Designing a nanobody against a bacterial thermonuclease family protein

How can a binder cover exposed aromatic rings while also accommodating the charged groups around them? This site on a bacterial thermonuclease family protein combines tryptophan, tyrosine and valine side chains with several arginines, a glutamate and two glutamines, spread over helices, strands and loops. Nonpolar surfaces gain from being shielded from water, whereas polar groups need new partners when water is taken away.

The target sequence is: MNVPVLSYLLVLGLLGACSSGASQSGEGSVIEGTAVVVDGDGVEIDGRKIRLFGIDAPETGQYCERDDGVRWRCGQYSTVELDRLAGGRRLSCEVKDVDPYDRPVAVCRAGDRDIAAEQVRGGWAVAYRRYSERYIELEDEARRARRGVWQGSFEKPWDWRRRMREN

The starting binder is a nanobody with this sequence: QVQLQESGGGLVQPGGSLRLSCAASGSGITVYLMGWYRQDPGKGRELVALITRSGKTNYAGSVKGRFTISRDNAKNTVYLEMSSLKPEDTAVYYCNAMVTINNDPASIFWGQGTQVTVSS

Structure prediction before any mutation:
Amino acid sequence: MNVPVLSYLLVLGLLGACSSGASQSGEGSVIEGTAVVVDGDGVEIDGRKIRLFGIDAPETGQYCERDDGVRWRCGQYSTVELDRLAGGRRLSCEVKDVDPYDRPVAVCRAGDRDIAAEQVRGGWAVAYRRYSERYIELEDEARRARRGVWQGSFEKPWDWRRRMREN
Amino acid sequence: QVQLQESGGGLVQPGGSLRLSCAASGSGITVYLMGWYRQDPGKGRELVALITRSGKTNYAGSVKGRFTISRDNAKNTVYLEMSSLKPEDTAVYYCNAMVTINNDPASIFWGQGTQVTVSS
Repeated sequence: MNVPVLSYLLVLGLLGACSSGASQSGEGSVIEGTAVVVDGDGVEIDGRKIRLFGIDAPETGQYCERDDGVRWRCGQYSTVELDRLAGGRRLSCEVKDVDPYDRPVAVCRAGDRDIAAEQVRGGWAVAYRRYSERYIELEDEARRARRGVWQGSFEKPWDWRRRMREN
Repeated sequence: QVQLQESGGGLVQPGGSLRLSCAASGSGITVYLMGWYRQDPGKGRELVALITRSGKTNYAGSVKGRFTISRDNAKNTVYLEMSSLKPEDTAVYYCNAMVTINNDPASIFWGQGTQVTVSS
């Protein structure tokens, strides 16, 4: 994981520069705009892909399993839920990190609503505990209520991705 | 509280056509994702088609070109137009919907299923 990129020190020298609100994102910067949902834990603002901080959603092709053995395409439902929360809405995304692919990793809000928090609370993403404790309590709530993916069993998204690479 | 009511199943000869319908009802609901799954006896339920509120569709490879999913958002109803039906399309078809009730997180609901039988 890359160390957070320091903000550019060009602010003092940029008099009258009103062009391009889209800078290279670093820790502490804010990205704002109308969101297009990419998948269950990713959005795009002005062509910039942003990963939601501290969560991991089932992959688009991923299935989950109900207790009665019925498999269902839970990754696609996770994407649709994020679209309900954020699609076509103006978001304010505070960058917390940059991933190895140079995508900003951010806490994004629609108004006062943290959309990653809502995704986890609904059971449509898991808290990425290795990365942050921010959403663990909301995940516990979703699991106790058997919401979303917690209505049965599922492979954690990171395990699913590893298995797909090895096959 | 949320109910999904399927209709339109039945017996049809190979090469025939059927139209399935499913209406979602309930107080305070908003319906987002709708779709169809199918299940042979003793097997897992498989995806047939999904459609988002905006009309984006996803089909299983085995039904592409033969089945068409559509929806009427005003009626909270999803349709599956099935053509060029084959014996392997024989299954119980289940309606599925992703629904919010008032301000609650979205939940998934399933219908009771409708039998489609393709047999000579």

All structures and binding outcomes here are computed, with none measured in the laboratory. Residues are numbered sequentially along each chain, not by an antibody convention, and CDR1 to CDR3 are the nanobody's variable loops. Each variant is made from and compared with the baseline, the best design so far, which is initially the starting nanobody.

1. Is the nanobody predicted to bind worse with glutamine in place of Asn96 and leucine in place of Pro105, both in CDR3? Prediction: Yes, far worse. In the baseline, Asn96 lies against target Tyr77 and hydrogen-bonds to it, while Pro105 rests on target Gly122 and Arg147. The variant has no reliable bound structure, and the loss cannot be assigned to either mutation alone.

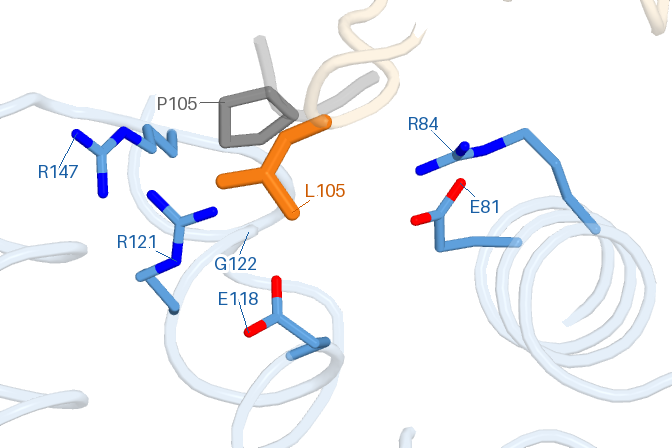
Leucine in place of binder Pro105, with the old side chain gray, the new one orange, and target residues including Arg121, Gly122 and Arg147 blue. Only one of the repeated predictions is pictured each time, with dashes for its possible hydrogen bonds; the text counts only contacts that most of the models share.

2. Would tyrosine in place of Ala106 in CDR3 be expected to give better or worse binding than the baseline? Prediction: Much worse. The alanine only grazes target Glu81, Arg84 and Trp124. The tyrosine variant cannot be placed with confidence, so it is only an inference that the large ring lacks room here.

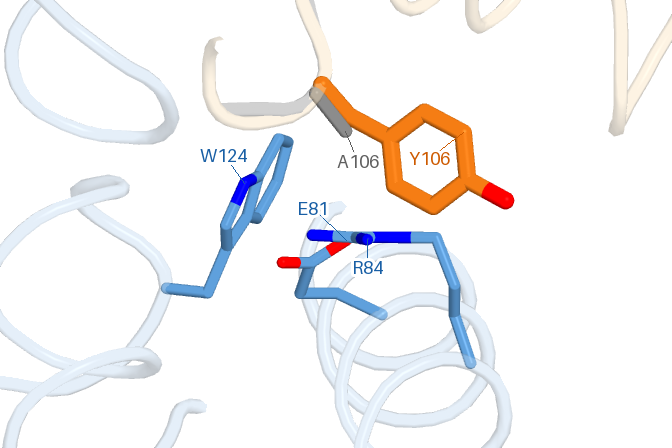
Tyrosine in place of binder Ala106, near target Glu81, Arg84 and Trp124.

3. True or false: tyrosine in place of Ile108 in CDR3 strengthens predicted binding. Prediction: False; binding gets far weaker. Isoleucine fits against three aromatic target residues, Trp72, Tyr77 and Trp124. No dependable arrangement emerges with tyrosine, which suggests that a compact, branched hydrocarbon suits this cluster better than a long, flat ring.

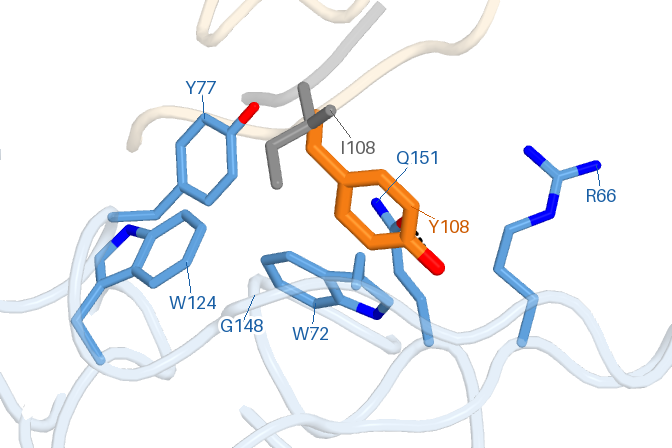
Tyrosine in place of binder Ile108, with target residues including Trp72, Tyr77 and Trp124.

4. Does valine in place of Met98 in CDR3 make modelled binding worse? Prediction: Yes, by a wide margin. Methionine reaches across target Tyr77, Val80, Glu81 and Trp124. The variant's position on the target is uncertain, but valine, though also nonpolar, is probably too short to span that surface.

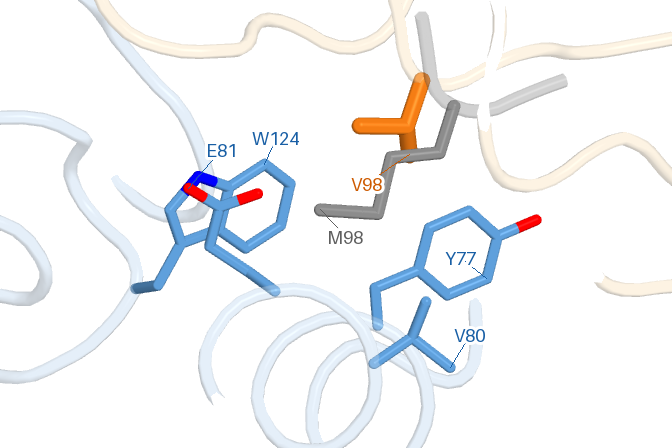
Valine in place of binder Met98, beside target Tyr77, Val80, Glu81 and Trp124.

5. Would a variant with lysine in place of the binder's Asn96 be predicted to bind better or worse? Prediction: Far worse than the baseline. Asparagine offers target Tyr77 a short, neutral hydrogen-bonding partner. Lysine yields no trustworthy complex, perhaps because its long, charged side chain is hard to bury beside the ring.

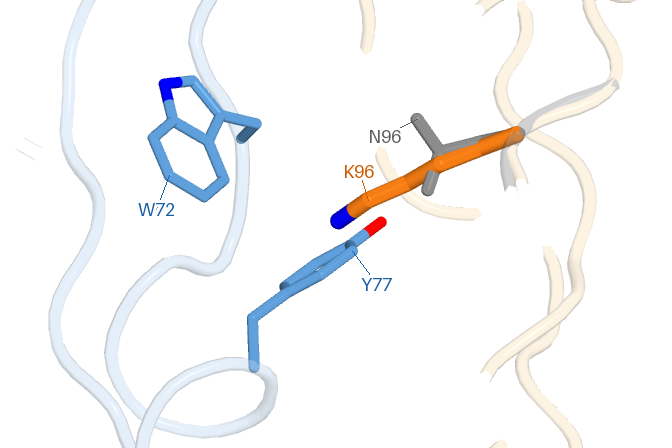
Lysine in place of binder Asn96, overlaid on the baseline pose with target Trp72 and Tyr77.

6. True or false: arginine in place of Asn58 in CDR2, together with asparagine in place of Thr100 in CDR3, strengthens computed binding. Prediction: False; it weakens greatly. Originally Asn58 brushes target Gln76 and Thr100 leans on target Arg84. The new contacts cannot be established. Repulsion from nearby target Arg73 is plausible, but either mutation could be responsible.

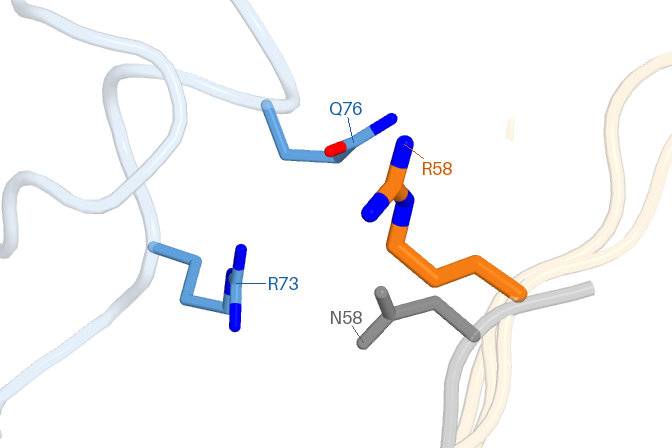
Arginine in place of binder Asn58, near target Arg73 and Gln76.

7. Is predicted binding worse with glutamine in place of the binder's Asn58? Prediction: Yes, it is worse. The longer amide turns a faint contact with target Gln76 into a hydrogen bond, but binder Thr100 loses its packing against target Arg84. The local gain may come at the cost of fit elsewhere.

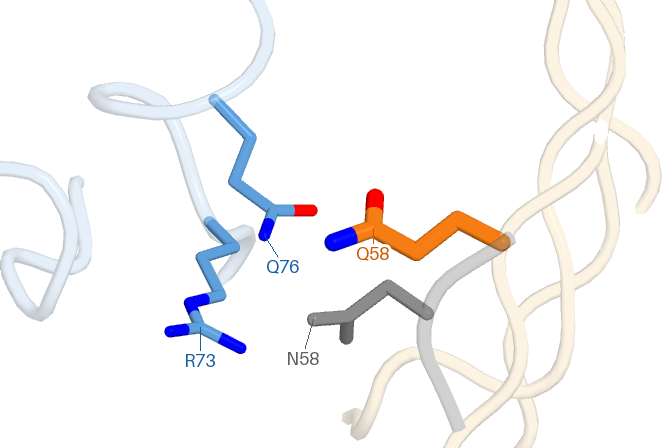
Glutamine in place of binder Asn58, near target Arg73 and Gln76.

8. Would aspartate in place of the binder's Asn58 make modelled binding better or worse? Prediction: Better than the baseline. Where asparagine only skims target Gln76, the similarly sized aspartate forms a salt bridge with target Arg73. Pairing opposite charges appears to outweigh the loss of packing between binder Tyr37 and target Tyr77. This variant becomes the baseline.

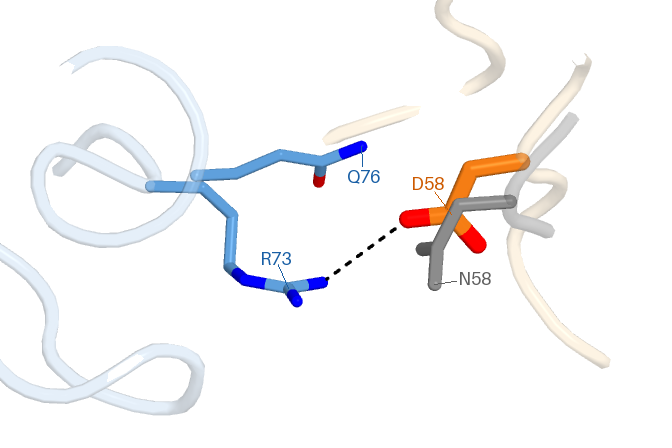
Aspartate in place of binder Asn58, near target Arg73 and Gln76.

9. True or false: asparagine in place of Tyr32 in CDR1 is expected to strengthen binding. Prediction: True, binding improves. Tyrosine lies against target Arg84, whereas the smaller asparagine makes only glancing contact with target Val80, Glu81 and Arg84. These contacts do not explain the gain. Asn32 joins Asp58 in the baseline.

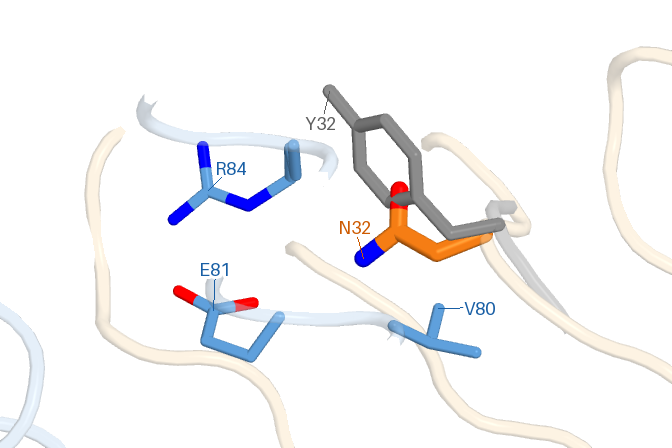
Asparagine in place of binder Tyr32, with target Val80, Glu81 and Arg84.

10. Is the nanobody expected to bind worse with alanine in place of its Pro105 and phenylalanine in place of its Ile108? Prediction: Yes, much worse. Alanine gives up proline's packing on target Gly122 and Arg147, scarcely reaching Arg121 and Gly122. Phenylalanine keeps target Trp72 but exchanges Tyr77 and Trp124 for Gln151. The combined loss of packing may dominate, even though the backbone of binder Ala106 gains a hydrogen bond to target Trp124 and binder Arg45 no longer sits close to the like-charged target Arg66.

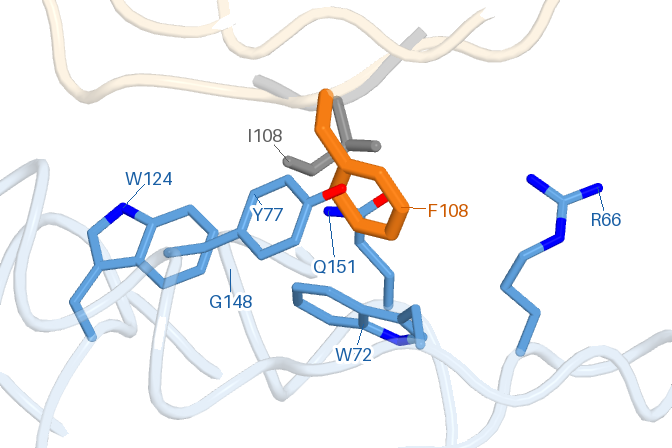
Phenylalanine in place of binder Ile108, with target residues including Trp72, Tyr77, Trp124 and Gln151.

11. Would isoleucine in place of Leu33 in CDR1 give better or worse predicted binding? Prediction: Far worse. Both isomers contact target Tyr77 and Val80, but in the variant binder Met98 no longer packs against Val80. Branching closer to the backbone may disturb the neighboring side chains, though so small a contact change hardly accounts for so large a loss.

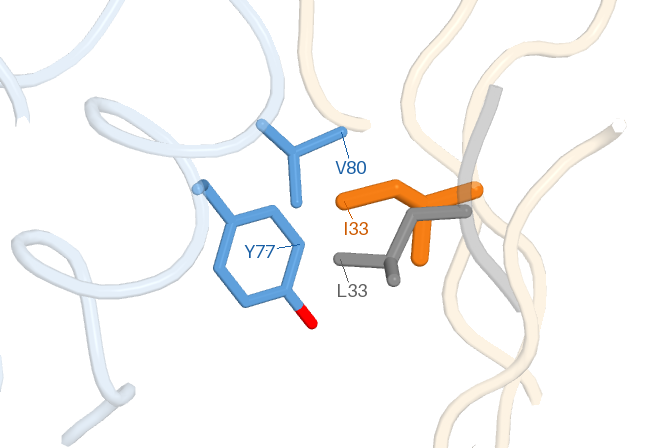
Isoleucine in place of binder Leu33, beside target Tyr77 and Val80.

12. True or false: serine in place of Met98 and tryptophan in place of Pro105 strengthen the nanobody's modelled binding. Prediction: False; binding becomes much weaker. Of methionine's partners, serine retains only target Tyr77. Tryptophan adds target Arg121 to proline's contacts, and the backbones of binder Asp104 and Ala106 gain hydrogen bonds to target Arg84 and Trp124, respectively. The earlier valine result points toward the loss of methionine as a cause, although neither of these mutations is tested alone.

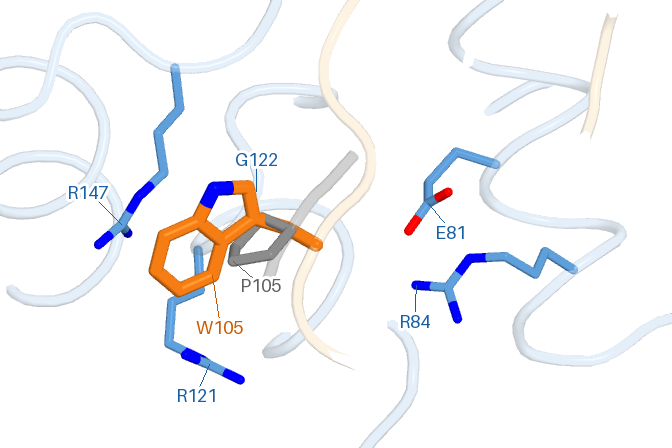
Tryptophan in place of binder Pro105, with target residues including Arg121, Gly122 and Arg147.

13. Does phenylalanine in place of the binder's Ile108, on its own, worsen computed binding? Prediction: Yes, greatly. The ring still meets target Trp72 and Tyr77 but trades Trp124 for Gln151, and binder Trp110 loses its contact with target Trp72. The binder's Ala106 backbone again bonds to target Trp124, and its Arg45 again separates from target Arg66. Neither seems to compensate for the disturbed aromatic packing.

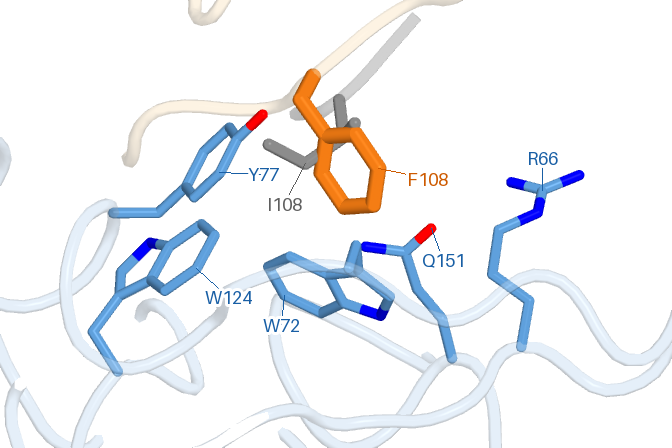
Phenylalanine in place of binder Ile108, among target Arg66, Trp72, Tyr77, Trp124 and Gln151.

14. Would the nanobody be expected to bind better or worse with leucine in place of its Asn96? Prediction: Much worse than the baseline. Leucine resembles asparagine in shape but cannot supply the side-chain hydrogen bond to target Tyr77. That missing bond is a plausible cause, although the variant gives no reliable structure to inspect.

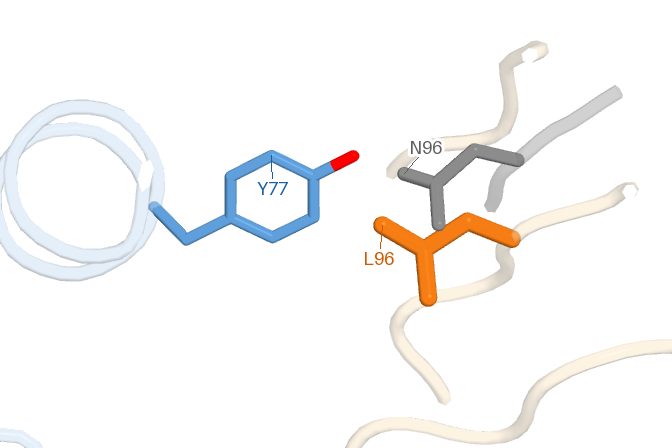
Leucine in place of binder Asn96, beside target Tyr77.

15. True or false: glutamine in place of Leu50 in CDR2, with alanine in place of Asn96 in CDR3, strengthens predicted binding. Prediction: False; it falls sharply. Leucine's packing against target Gln76 and Tyr77 dwindles to a light touch, while alanine loses the hydrogen bond to Tyr77 and hardly reaches it. Binder Ala106 gains a backbone hydrogen bond to target Trp124, but the two mutations together probably leave Tyr77 poorly enclosed.

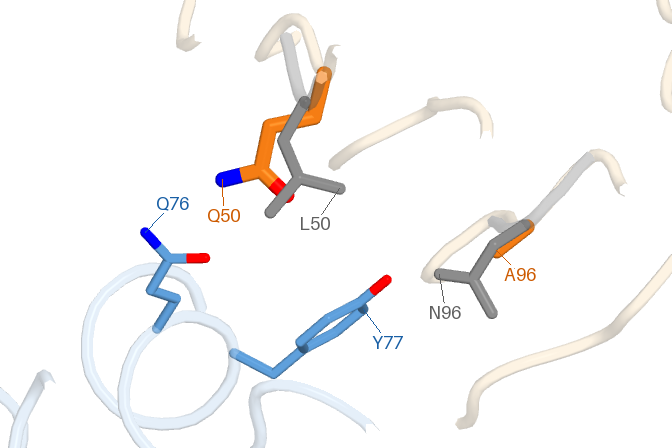
Glutamine in place of binder Leu50 and alanine in place of binder Asn96, with target Gln76 and Tyr77.

16. Is modelled binding worse with phenylalanine in place of the binder's Leu50 and proline in place of its Ala106? Prediction: No, it is about the same. Phenylalanine keeps target Gln76 but loses Tyr77, while proline settles against target Glu81, which alanine only grazes. The mutations may each be neutral or may offset one another. Neither is carried forward.

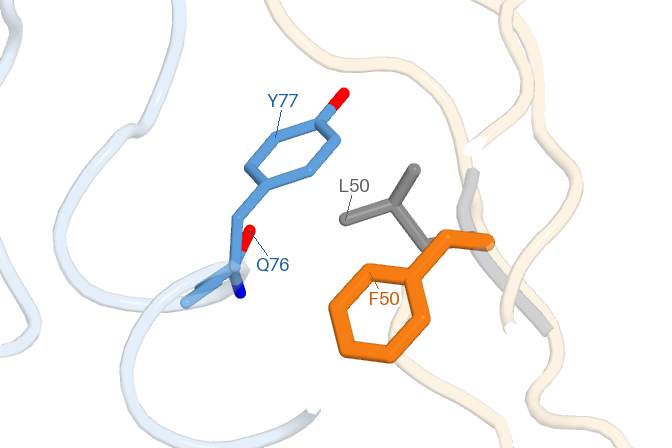
Phenylalanine in place of binder Leu50, beside target Gln76 and Tyr77.

17. Would threonine in place of Pro105 and asparagine in place of Ile108 give the nanobody better or worse computed binding? Prediction: Far worse. Threonine keeps target Gly122 but loses Arg147. Asparagine keeps target Trp72 and Tyr77 and hydrogen-bonds to Gln151, but loses Trp124. Binder Asp104 gains a salt bridge to target Arg121 and a backbone hydrogen bond to target Arg84, and the binder's Ala106 backbone bonds to target Trp124. These polar additions apparently cannot replace the lost nonpolar packing.

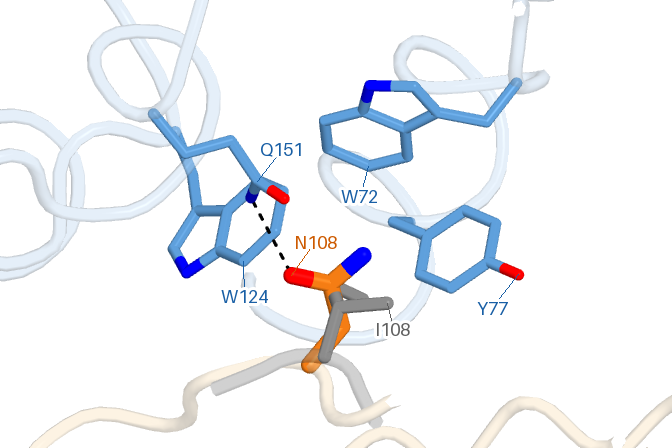
Asparagine in place of binder Ile108, among target Trp72, Tyr77, Trp124 and Gln151.

18. True or false: leucine in place of Pro105 and tyrosine in place of Ser107, both in CDR3, strengthen predicted binding. Prediction: True, binding improves. Leucine keeps target Arg147 and exchanges Gly122 for Arg121, whose hydrocarbon stem may suit a nonpolar partner. Neither serine nor tyrosine at binder position 107 touches the target consistently. Binder Asp104 gains the salt bridge to target Arg121 and the backbone hydrogen bond to Arg84, this time with binder Ile108 retained. The loop may sit more favorably, but credit belongs to the pair of mutations, and both are kept.

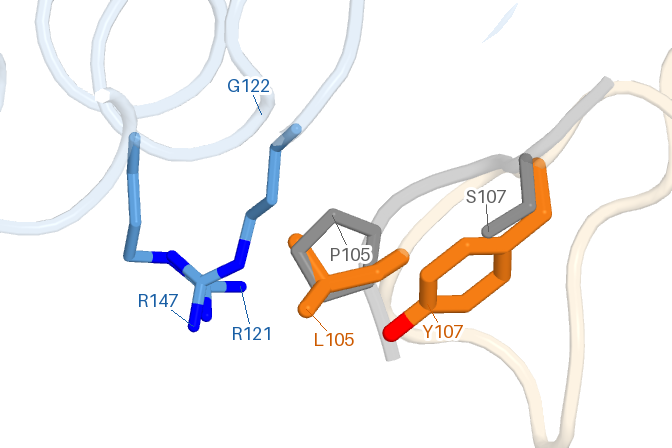
Leucine in place of binder Pro105 and tyrosine in place of binder Ser107, with target Arg121, Gly122 and Arg147.

The best design overall is variant 18, which differs from the start by Asn32, Asp58, Leu105 and Tyr107. It is predicted to bind far better than the starting nanobody, and its interface is modelled with confidence.

Its sequence is: QVQLQESGGGLVQPGGSLRLSCAASGSGITVNLMGWYRQDPGKGRELVALITRSGKTDYAGSVKGRFTISRDNAKNTVYLEMSSLKPEDTAVYYCNAMVTINNDLAYIFWGQGTQVTVSS

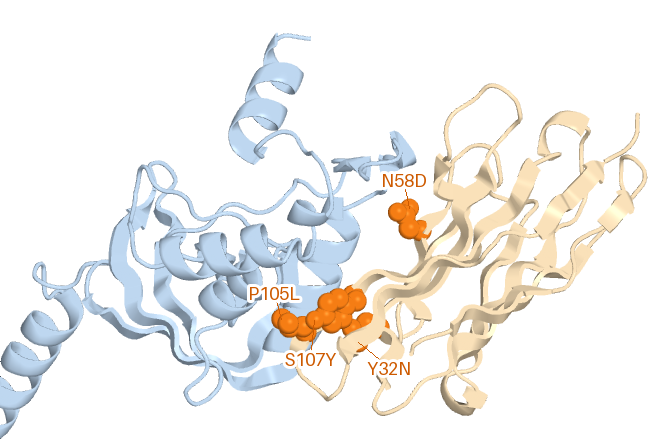
The whole final complex, with the target pale blue, the binder pale orange and the side chains that differ from the start as orange spheres.

The predictions favor a closely fitted core around target Trp72, Tyr77, Val80 and Trp124. On the binder, that means leucine at 33, a long, flexible methionine at 98, a compact isoleucine at 108, and an asparagine at 96 to hydrogen-bond with target Tyr77. Binder Leu50 adds nonpolar cover. The framework residues Tyr37 and Trp110 contribute rings against target Trp72, with Tyr37 also hydrogen-bonding to target Tyr77 and the Arg73 backbone, although neither position is varied.

Around that core, the predictions favor partners for the target's arginines: binder Asp58 for Arg73, binder Asp104 for Arg121, and binder Thr100 for Arg84. They also favor binder Leu105, accompanied by Tyr107, against target Arg121 and Arg147, and asparagine over tyrosine at binder position 32. The binder changes they disfavor are aromatic rings at 108, shorter side chains at 98, lysine or leucine at 96, isoleucine at 33, glutamine at 58 and tyrosine at 106. Added polar contacts appear to help predicted binding only while the core keeps its fit.